Scientist: The target is a DUF1828 domain-containing protein from Anaerobutyricum hallii: MRLEGETVLFTDDGYTLNPLYMTGLQLAPAQKKALDSILRQYGVTLNGNALETKSSIETFAQRKHLFLQAIMRVDAFLSDVCLMT

The starting design is a 92-residue minibinder: SNLPPNIIVVRITIKAKGMSPAQINRLLDLLIADPDVSEESKAAARAVKAGKRPPPARKLDDRPPYLAAMVRFSKDGKDITLDIYFAVRPLN

Co-folded model of the target and the binder:
């Protein structure tokens, strides 16, 4: 459970998921579950189309690293989804 | 489909809301020490630490493909927003 006191917000401003929104592609229920599993693994949440995570100053480097990894995993996931057309 | 450009630009927005000057300096030190942050961005962070105006950020669309981060600084009243741009190779 995250508590008040985290002051650093990381966001991709929706850039990673933008191809889905631009094409109108809807993820199937199983694909949504897979995406949610990836995000939970990295402690990342969705705010609209934006991927987000929070850190304290003390956890900044760790959260930055994990956030970058999550983005790359989501990008790879989206590539697989597009190939299954 | 053809491969897109091999570079994904990831923007990470950091909002330094409610931070003391000491906390802001700590965050800037973390950026300066980060191996993923570009030397241009580290120079800007050092300028901010020294009370100087950081150099203007380059336009993102003029960036060469590389894996280093570019940091853009903005200030709105008491709050500081940092936009960190990473150029990373996508996973295939």
């Amino acid at each position: 459970m995250r508590l008040e006191g985290e002051t650093v917000l990381f966001t991709d401003d929706g850039y990673t998921l933008n191809p889905l929104y631009m094409t109108g592609l809807q993820l199937a229920p199983a694909q949504k579950k897979a995406l949610d599993s990836i995000l939970r693994q990295y402690g990342v949440t969705l705010n609209g189309n934006a991927l987000e995570t929070k850190s304290s100053i003390e956890t900044f480097a760790q959260r930055k690293h994990l956030f970058l990894q999550a983005i790359m995993r989501v990008d790879a996931f989206l590539s697989d989804v597009c190939l299954m057309t | 489909s053809n491969l897109p450009p091999n570079i994904i630009v990831v923007r990470i927005t950091i909002k330094a809301k409610g931070m003391s000057p000491a906390q802001i300096n700590r965050l800037l030190d973390l950026l300066i020490a980060d191996p993923d942050v570009s030397e241009e961005s580290k120079a800007a962070a050092r300028a901010v630490k020294a009370g100087k105006r950081p150099p203007p950020a380059r336009k993102l669309d003029d960036r060469p493909p590389y894996l280093a981060a570019m940091v853009r600084f903005s200030k709105d009243g008491k709050d500081i927003t940092l936009d960190i741009y990473f150029a990373v190779r996508p996973l295939n």

Where does it sit?

Colleague: Its first strand pairs with the target strand running from Thr7 to Thr11. It also covers target Ile57, in a loop, and a helical surface where hydrophobic Phe60, Phe67, Leu68, Ile71 and Met72 lie beside charged Lys64 and Asp75. Every structure and outcome here is a computed prediction, not an assay result.

Scientist: The first variant changes the binder's isoleucine 14 to valine and proline 90 to arginine. Ile14, in the first strand, packs against target Val8 and Phe60, while Pro90, in a loop, has no steady contact. What happens?

Colleague: It outperforms the start in silico by a wide margin and becomes the running best. Val14 packs against target Phe10 and Phe60, and Arg90 forms a salt bridge with Asp75 and a hydrogen bond with Ser79. The new charge pair plausibly helps, though neither change is isolated.

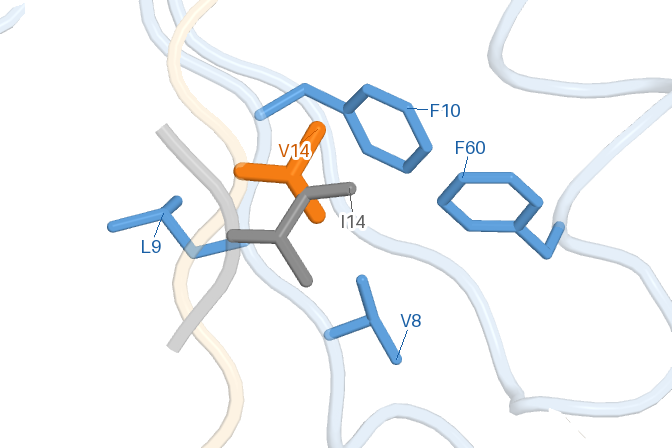
Isoleucine 14 to valine near target Phe10 and Phe60, with the old side chain gray, the new one orange and target residues blue. In every panel, a dashed line is a polar contact in that particular model; a bond that most other predictions lack is treated as absent in the text.

Scientist: What about valine 10 to lysine with leucine 30 to lysine? Val10, in the first strand, touches target Leu68 and Ile71, and Leu30, in the first helix, touches Ile57.

Colleague: That pair underperforms in silico. Lys10 forms a salt bridge with target Asp75 and Lys30 rests against Glu58, but both give up their hydrophobic partners, which probably costs more than the charges return.

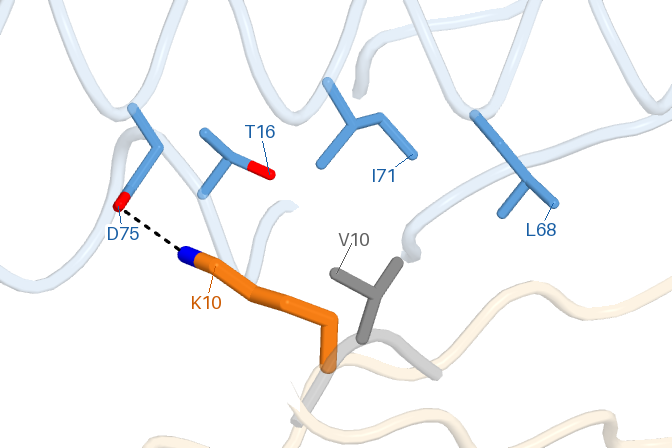
Valine 10 to lysine, with target Leu68, Ile71 and Asp75.

Scientist: And leucine 30 to tryptophan with valine 88 to tyrosine? Leu30 lies against target Ile57, and Val88, in the third strand, against Leu68 and Met72.

Colleague: In silico it underperforms badly. Trp30 moves to target Ala61, while Tyr88 keeps Met72 and hydrogen-bonds to Asp75 but loses Leu68. Binder Val10 and Ile12 also lose contacts, so the added bulk may disturb the strand's fit.

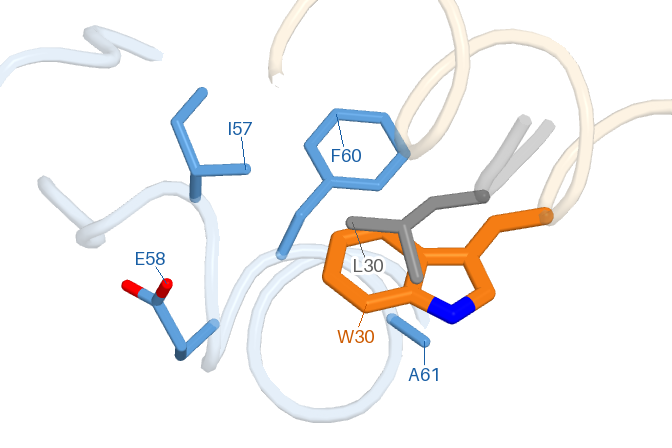
Leucine 30 to tryptophan, with target Ile57, Glu58, Phe60 and Ala61.

Scientist: Valine 37, in a binder loop, has no steady contact. What does valine 37 to phenylalanine do?

Colleague: It outperforms the running best in silico and takes its place. Phe37 packs against target Phe60 and Lys64, although binder Leu31 loses Phe60. The ring probably spans a gap that valine cannot, meeting another ring and the lysine's hydrocarbon stem.

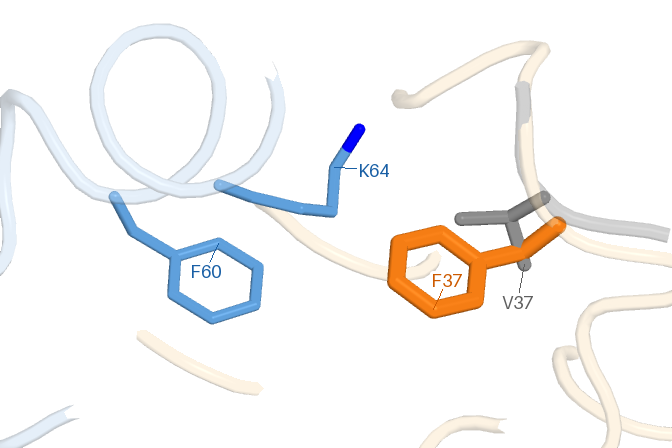
Valine 37 to phenylalanine, with target Phe60 and Lys64.

Scientist: Take isoleucine 12 to proline with leucine 30 to phenylalanine. Ile12, in the first strand, touches target Phe10, Phe67, Leu68 and Ile71, and Leu30 touches Ile57.

Colleague: The variant underperforms heavily in silico. Phe30 keeps target Ile57 and adds Glu58, but Pro12 retains only Phe67, and its binder neighbors Arg11 and Thr13 lose contacts. Proline lacks a backbone amide hydrogen and suits strands poorly, making it the likelier culprit.

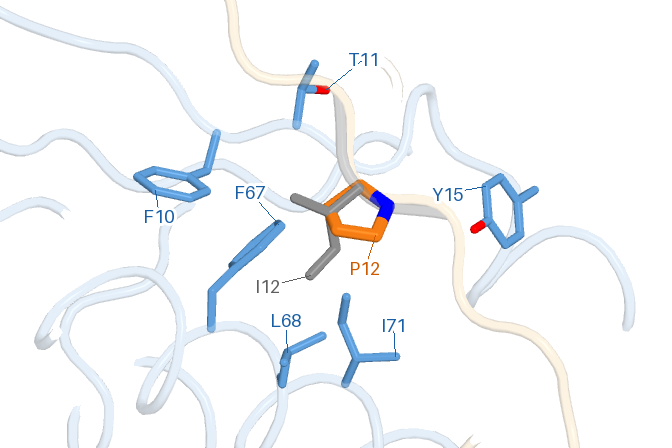
Isoleucine 12 to proline, with target Phe10, Phe67, Leu68 and Ile71.

Scientist: How about glutamine 23 to asparagine? Gln23, in the first helix, rests on target Ile57.

Colleague: It comes out level in silico, so the running best stays. Asn23 keeps Ile57 and hydrogen-bonds to the backbone of target Gly5, while binder Lys15 loses its packing on Leu9. The exchange may simply balance.

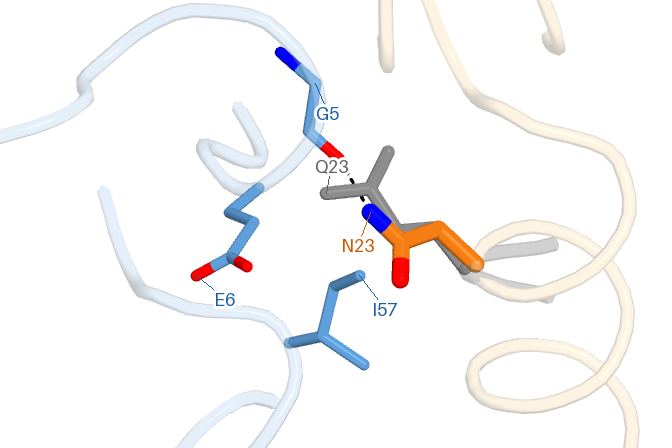
Glutamine 23 to asparagine, with target Gly5, Glu6 and Ile57.

Scientist: What of leucine 30 to glycine by itself, at that same contact with target Ile57?

Colleague: The two designs tie in silico, and Leu30 stays. Gly30 makes no steady contact, while binder Leu31 regains target Phe60. Leucine looks dispensable here, which suggests that the earlier losses come from the accompanying changes or the larger replacements.

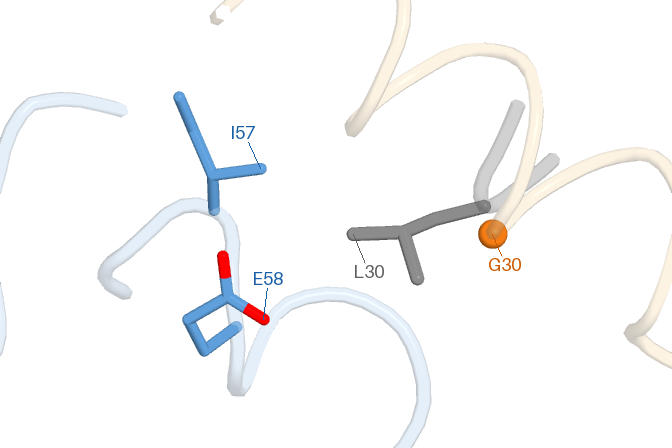
Leucine 30 to glycine, with target Ile57 and Glu58.

Scientist: Phenylalanine 86, in the third strand, packs against target Lys64 and Leu68. What follows from phenylalanine 86 to alanine?

Colleague: Performance in silico is about the same, and the change is not kept. Ala86 still touches Leu68, binder Val88 loses that residue, and binder Leu27 gains Ile57. The ring apparently adds little, perhaps because Phe37 also covers Lys64.

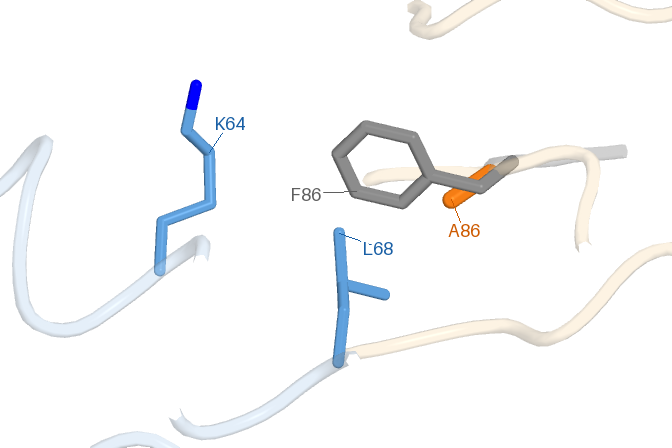
Phenylalanine 86 to alanine, with target Lys64 and Leu68.

Scientist: Consider aspartate 34 to lysine with valine 88 to isoleucine. Asp34, in a loop, forms a salt bridge with target Lys64, and Val88 touches Leu68 and Met72.

Colleague: Together they underperform by a long way in silico. Lys34 only grazes target Ala61, Ile88 keeps just Met72, and binder Val10 loses Leu68. Replacing the salt bridge with a positive charge probably hurts, though the altered packing may contribute.

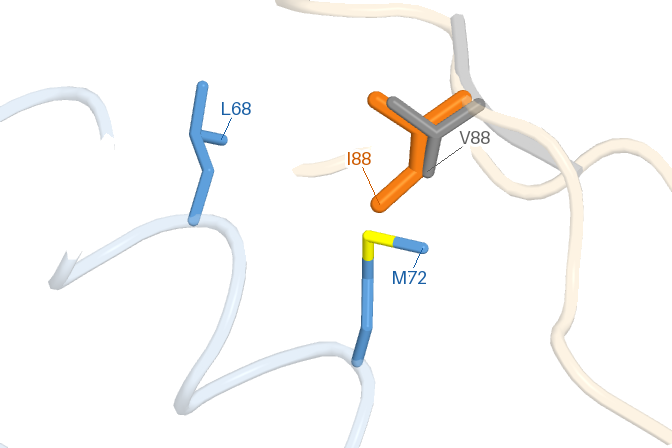
Valine 88 to isoleucine, with target Leu68 and Met72.

Scientist: And isoleucine 8 to methionine with isoleucine 80 to leucine? Ile8, in the first strand, just brushes target Asp75, and Ile80, in the third, has no steady contact.

Colleague: This variant outperforms in silico, and both changes enter the running best. Met8 packs against Asp75, Leu80 remains without a steady partner, and binder Leu27 gains target Ile57. Methionine's reach may help, but Leu80 could be acting through the binder's fold.

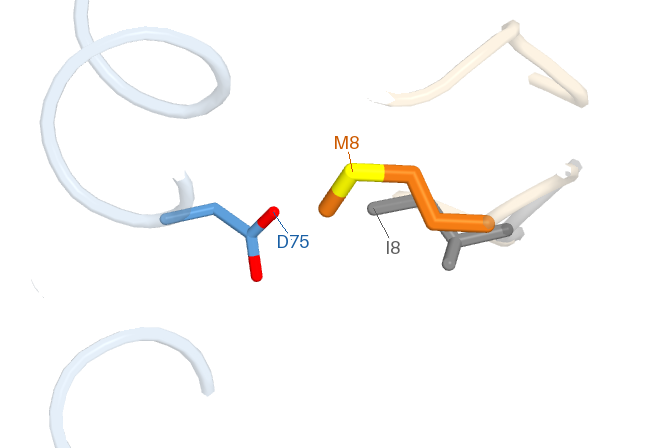
Isoleucine 8 to methionine, with target Asp75.

Scientist: Leucine 27, in the first helix, now touches target Ile57 and Phe60. How does leucine 27 to glutamine fare?

Colleague: It underperforms in silico. Gln27 touches both residues too, but a polar amide is probably a poorer match for their hydrophobic surfaces. Binder Lys15 also loses target Leu9.

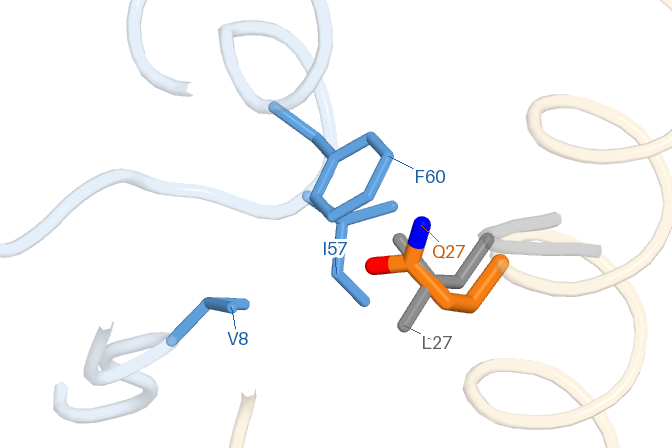
Leucine 27 to glutamine, with target Val8, Ile57 and Phe60.

Scientist: What about phenylalanine 37 to isoleucine with isoleucine 84 to arginine? Phe37 packs against target Phe60 and Lys64, which Ile84, in the third strand, only skims.

Colleague: In silico the pair underperforms severely. Ile37 has no steady contact, Arg84 brings positive charge close to Lys64, and binder Met19 and Leu27 lose target Ile57. Lost packing and repulsion could both be responsible.

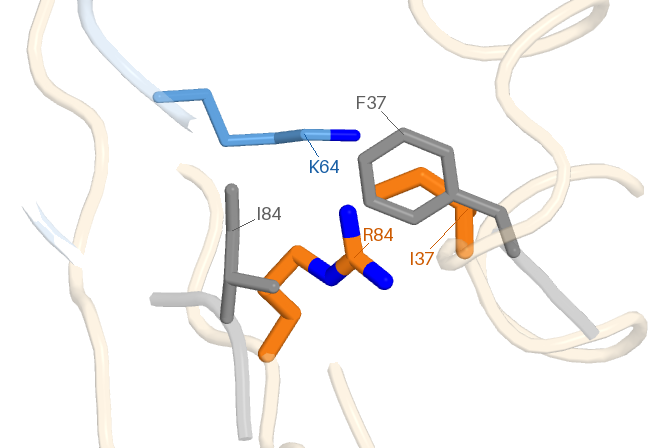
Phenylalanine 37 to isoleucine and isoleucine 84 to arginine near target Lys64, with the old binder laid onto the new pose.

Scientist: Does glutamine 23 to asparagine behave differently now that Met8 and Leu80 are present? Gln23 still touches target Ile57.

Colleague: No, it again matches the running best in silico and is left out. Asn23 keeps Ile57 and bonds to the target Gly5 backbone, and binder Met19 gains Gly5 and Glu6. Either amide seems acceptable at this edge.

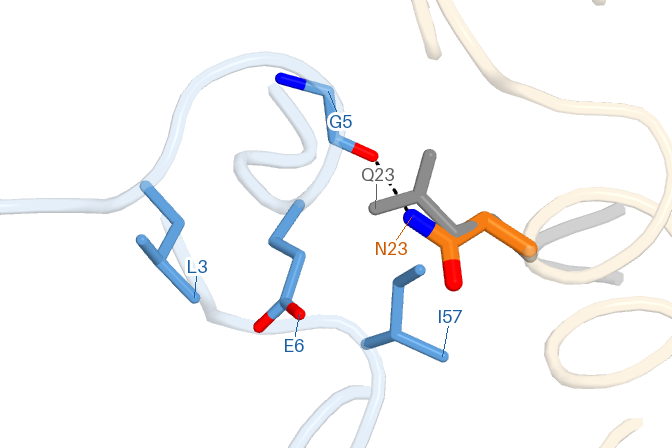
Glutamine 23 to asparagine, with target Leu3, Gly5, Glu6 and Ile57.

Scientist: Then valine 10 to tyrosine with arginine 90 to leucine? Val10 touches target Leu68 and Ile71, and Arg90 pairs with Asp75.

Colleague: The combination underperforms in silico. Tyr10 keeps both partners and adds target Met72, but Leu90 has no steady contact, binder Met8 loses Asp75, and binder Leu91 loses Met72. The missing salt bridge may be the cause, or tyrosine may crowd its neighbors.

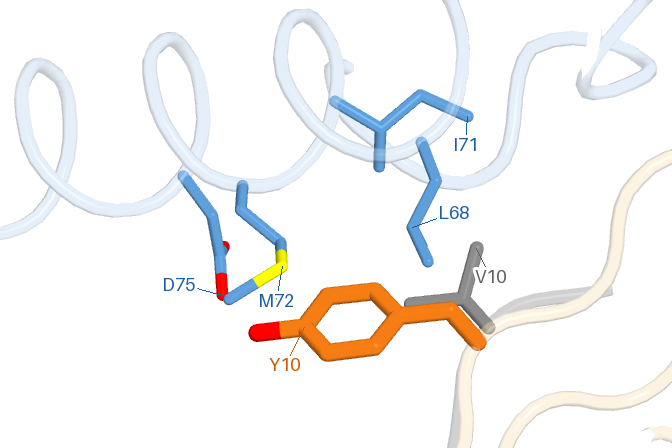
Valine 10 to tyrosine, with target Leu68, Ile71, Met72 and Asp75.

Scientist: Leucine 82, in the third strand, makes only glancing contact with target Phe60. What does leucine 82 to lysine do?

Colleague: It underperforms sharply in silico. Lys82 has no steady target contact, and so small a difference at the interface does not explain the drop. A charge here might disrupt the binder's own hydrophobic packing.

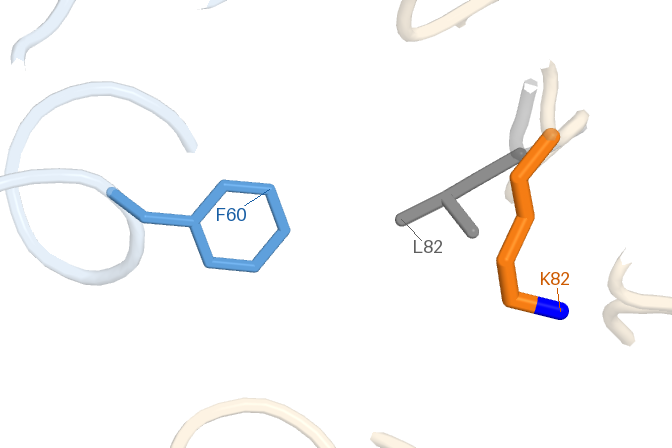
Leucine 82 to lysine, with target Phe60.

Scientist: And methionine 19 to glutamine? Met19, in a loop, lies against target Thr7 and Ile57.

Colleague: The result in silico is essentially unchanged, so Met19 remains. Gln19 meets both residues only lightly, suggesting that this packing matters little.

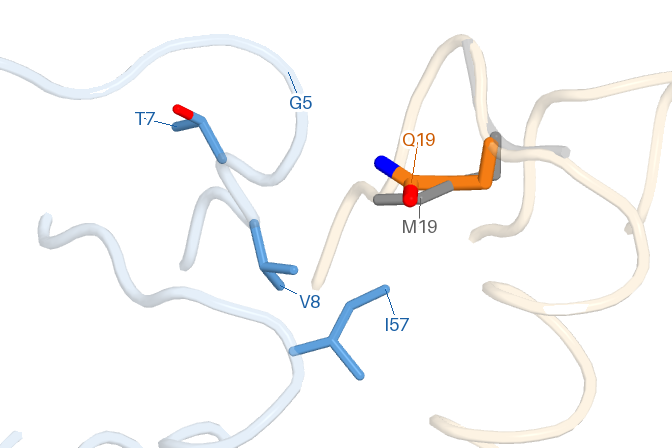
Methionine 19 to glutamine, with target Gly5, Thr7, Val8 and Ile57.

Scientist: What about phenylalanine 37 to lysine, where the ring meets target Phe60 and Lys64?

Colleague: That change alone underperforms greatly in silico. Lys37 loses the packing and puts like charge beside Lys64. Since valine and isoleucine also fail to make steady contact here, the site appears to favor a large, uncharged ring.

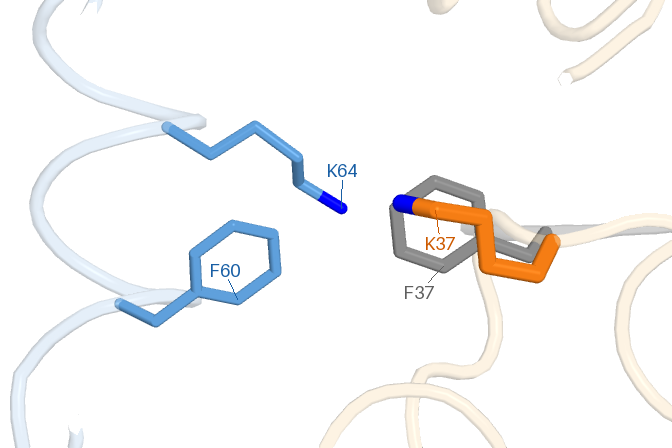
Phenylalanine 37 to lysine, with target Phe60 and Lys64.

Scientist: Take isoleucine 12 to methionine with methionine 19 to serine. Ile12 touches target Phe10, Phe67, Leu68 and Ile71, and Met19 touches Thr7 and Ile57.

Colleague: It draws even in silico, and neither change is carried forward. Met12 keeps all but Ile71, Ser19 only grazes its partners, and binder Lys17 gains a backbone hydrogen bond with target Thr7. Unlike proline, methionine probably preserves both the strand and its hydrophobic fit.

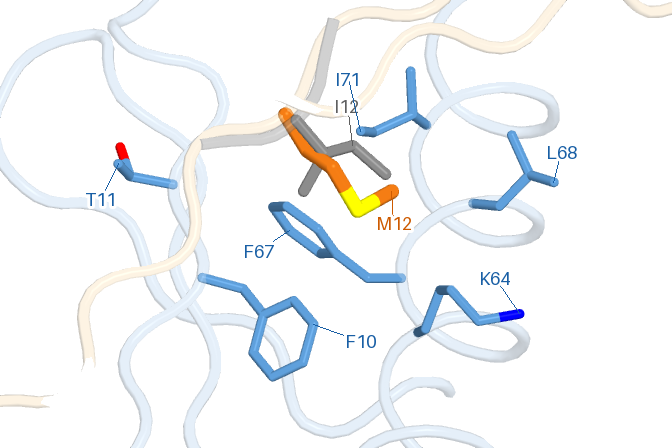
Isoleucine 12 to methionine, with target Phe10, Phe67, Leu68 and Ile71.

Scientist: And aspartate 34 to arginine, at the salt bridge with target Lys64?

Colleague: It underperforms in silico. Arg34 packs against target Ala61 but sits near the like charge of Lys64, and Phe60 trades binder Phe37 for Leu31. Together with the lysine variant, this suggests that position 34 is better negative than positive.

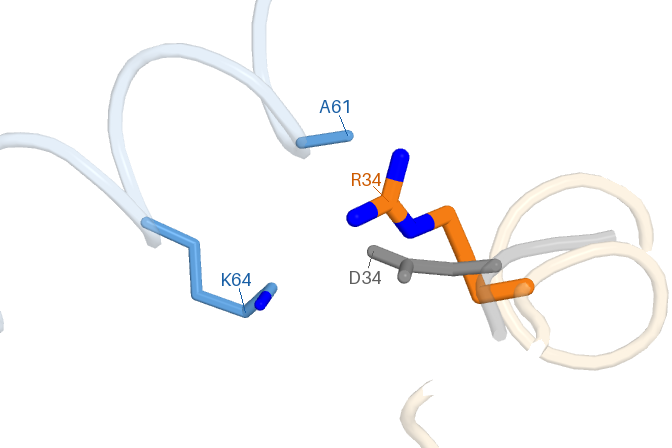
Aspartate 34 to arginine, with target Ala61 and Lys64.

Scientist: Which design is best overall?

Colleague: The one carrying Met8, Val14, Phe37, Leu80 and Arg90. It far outperforms the start in silico, and its interface is predicted with confidence.

Its sequence is: SNLPPNIMVVRITVKAKGMSPAQINRLLDLLIADPDFSEESKAAARAVKAGKRPPPARKLDDRPPYLAAMVRFSKDGKDLTLDIYFAVRRLN

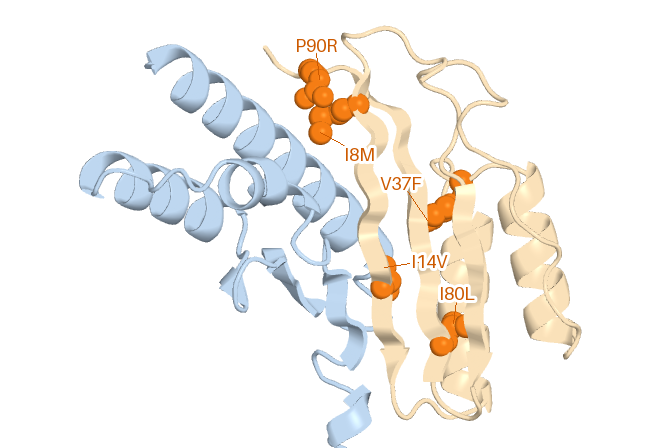
The whole final complex, with the target pale blue, the binder pale orange and side chains that differ from the start as orange spheres.

Scientist: So what does this target want from a binder?

Colleague: The predictions favor an intact strand paired with target Leu9 and Thr11, with hydrophobic side chains at binder positions 10, 12 and 14 covering target Phe10, Phe60, Phe67, Leu68 and Ile71. They favor leucine at 27 against target Ile57 and Phe60, an aromatic ring at 37 against Phe60 and Lys64, and aspartate at 34 opposite Lys64. Arginine at 90 and methionine at 8, both facing target Asp75, and a compact valine at 88 by Met72 also look useful, though none is isolated.

Binder positions 19, 23, 30 and 86 tolerate smaller residues. The predictions argue against positive charge near target Lys64, a polar residue at binder 27, lysine at 82 and, probably, proline within the pairing strand.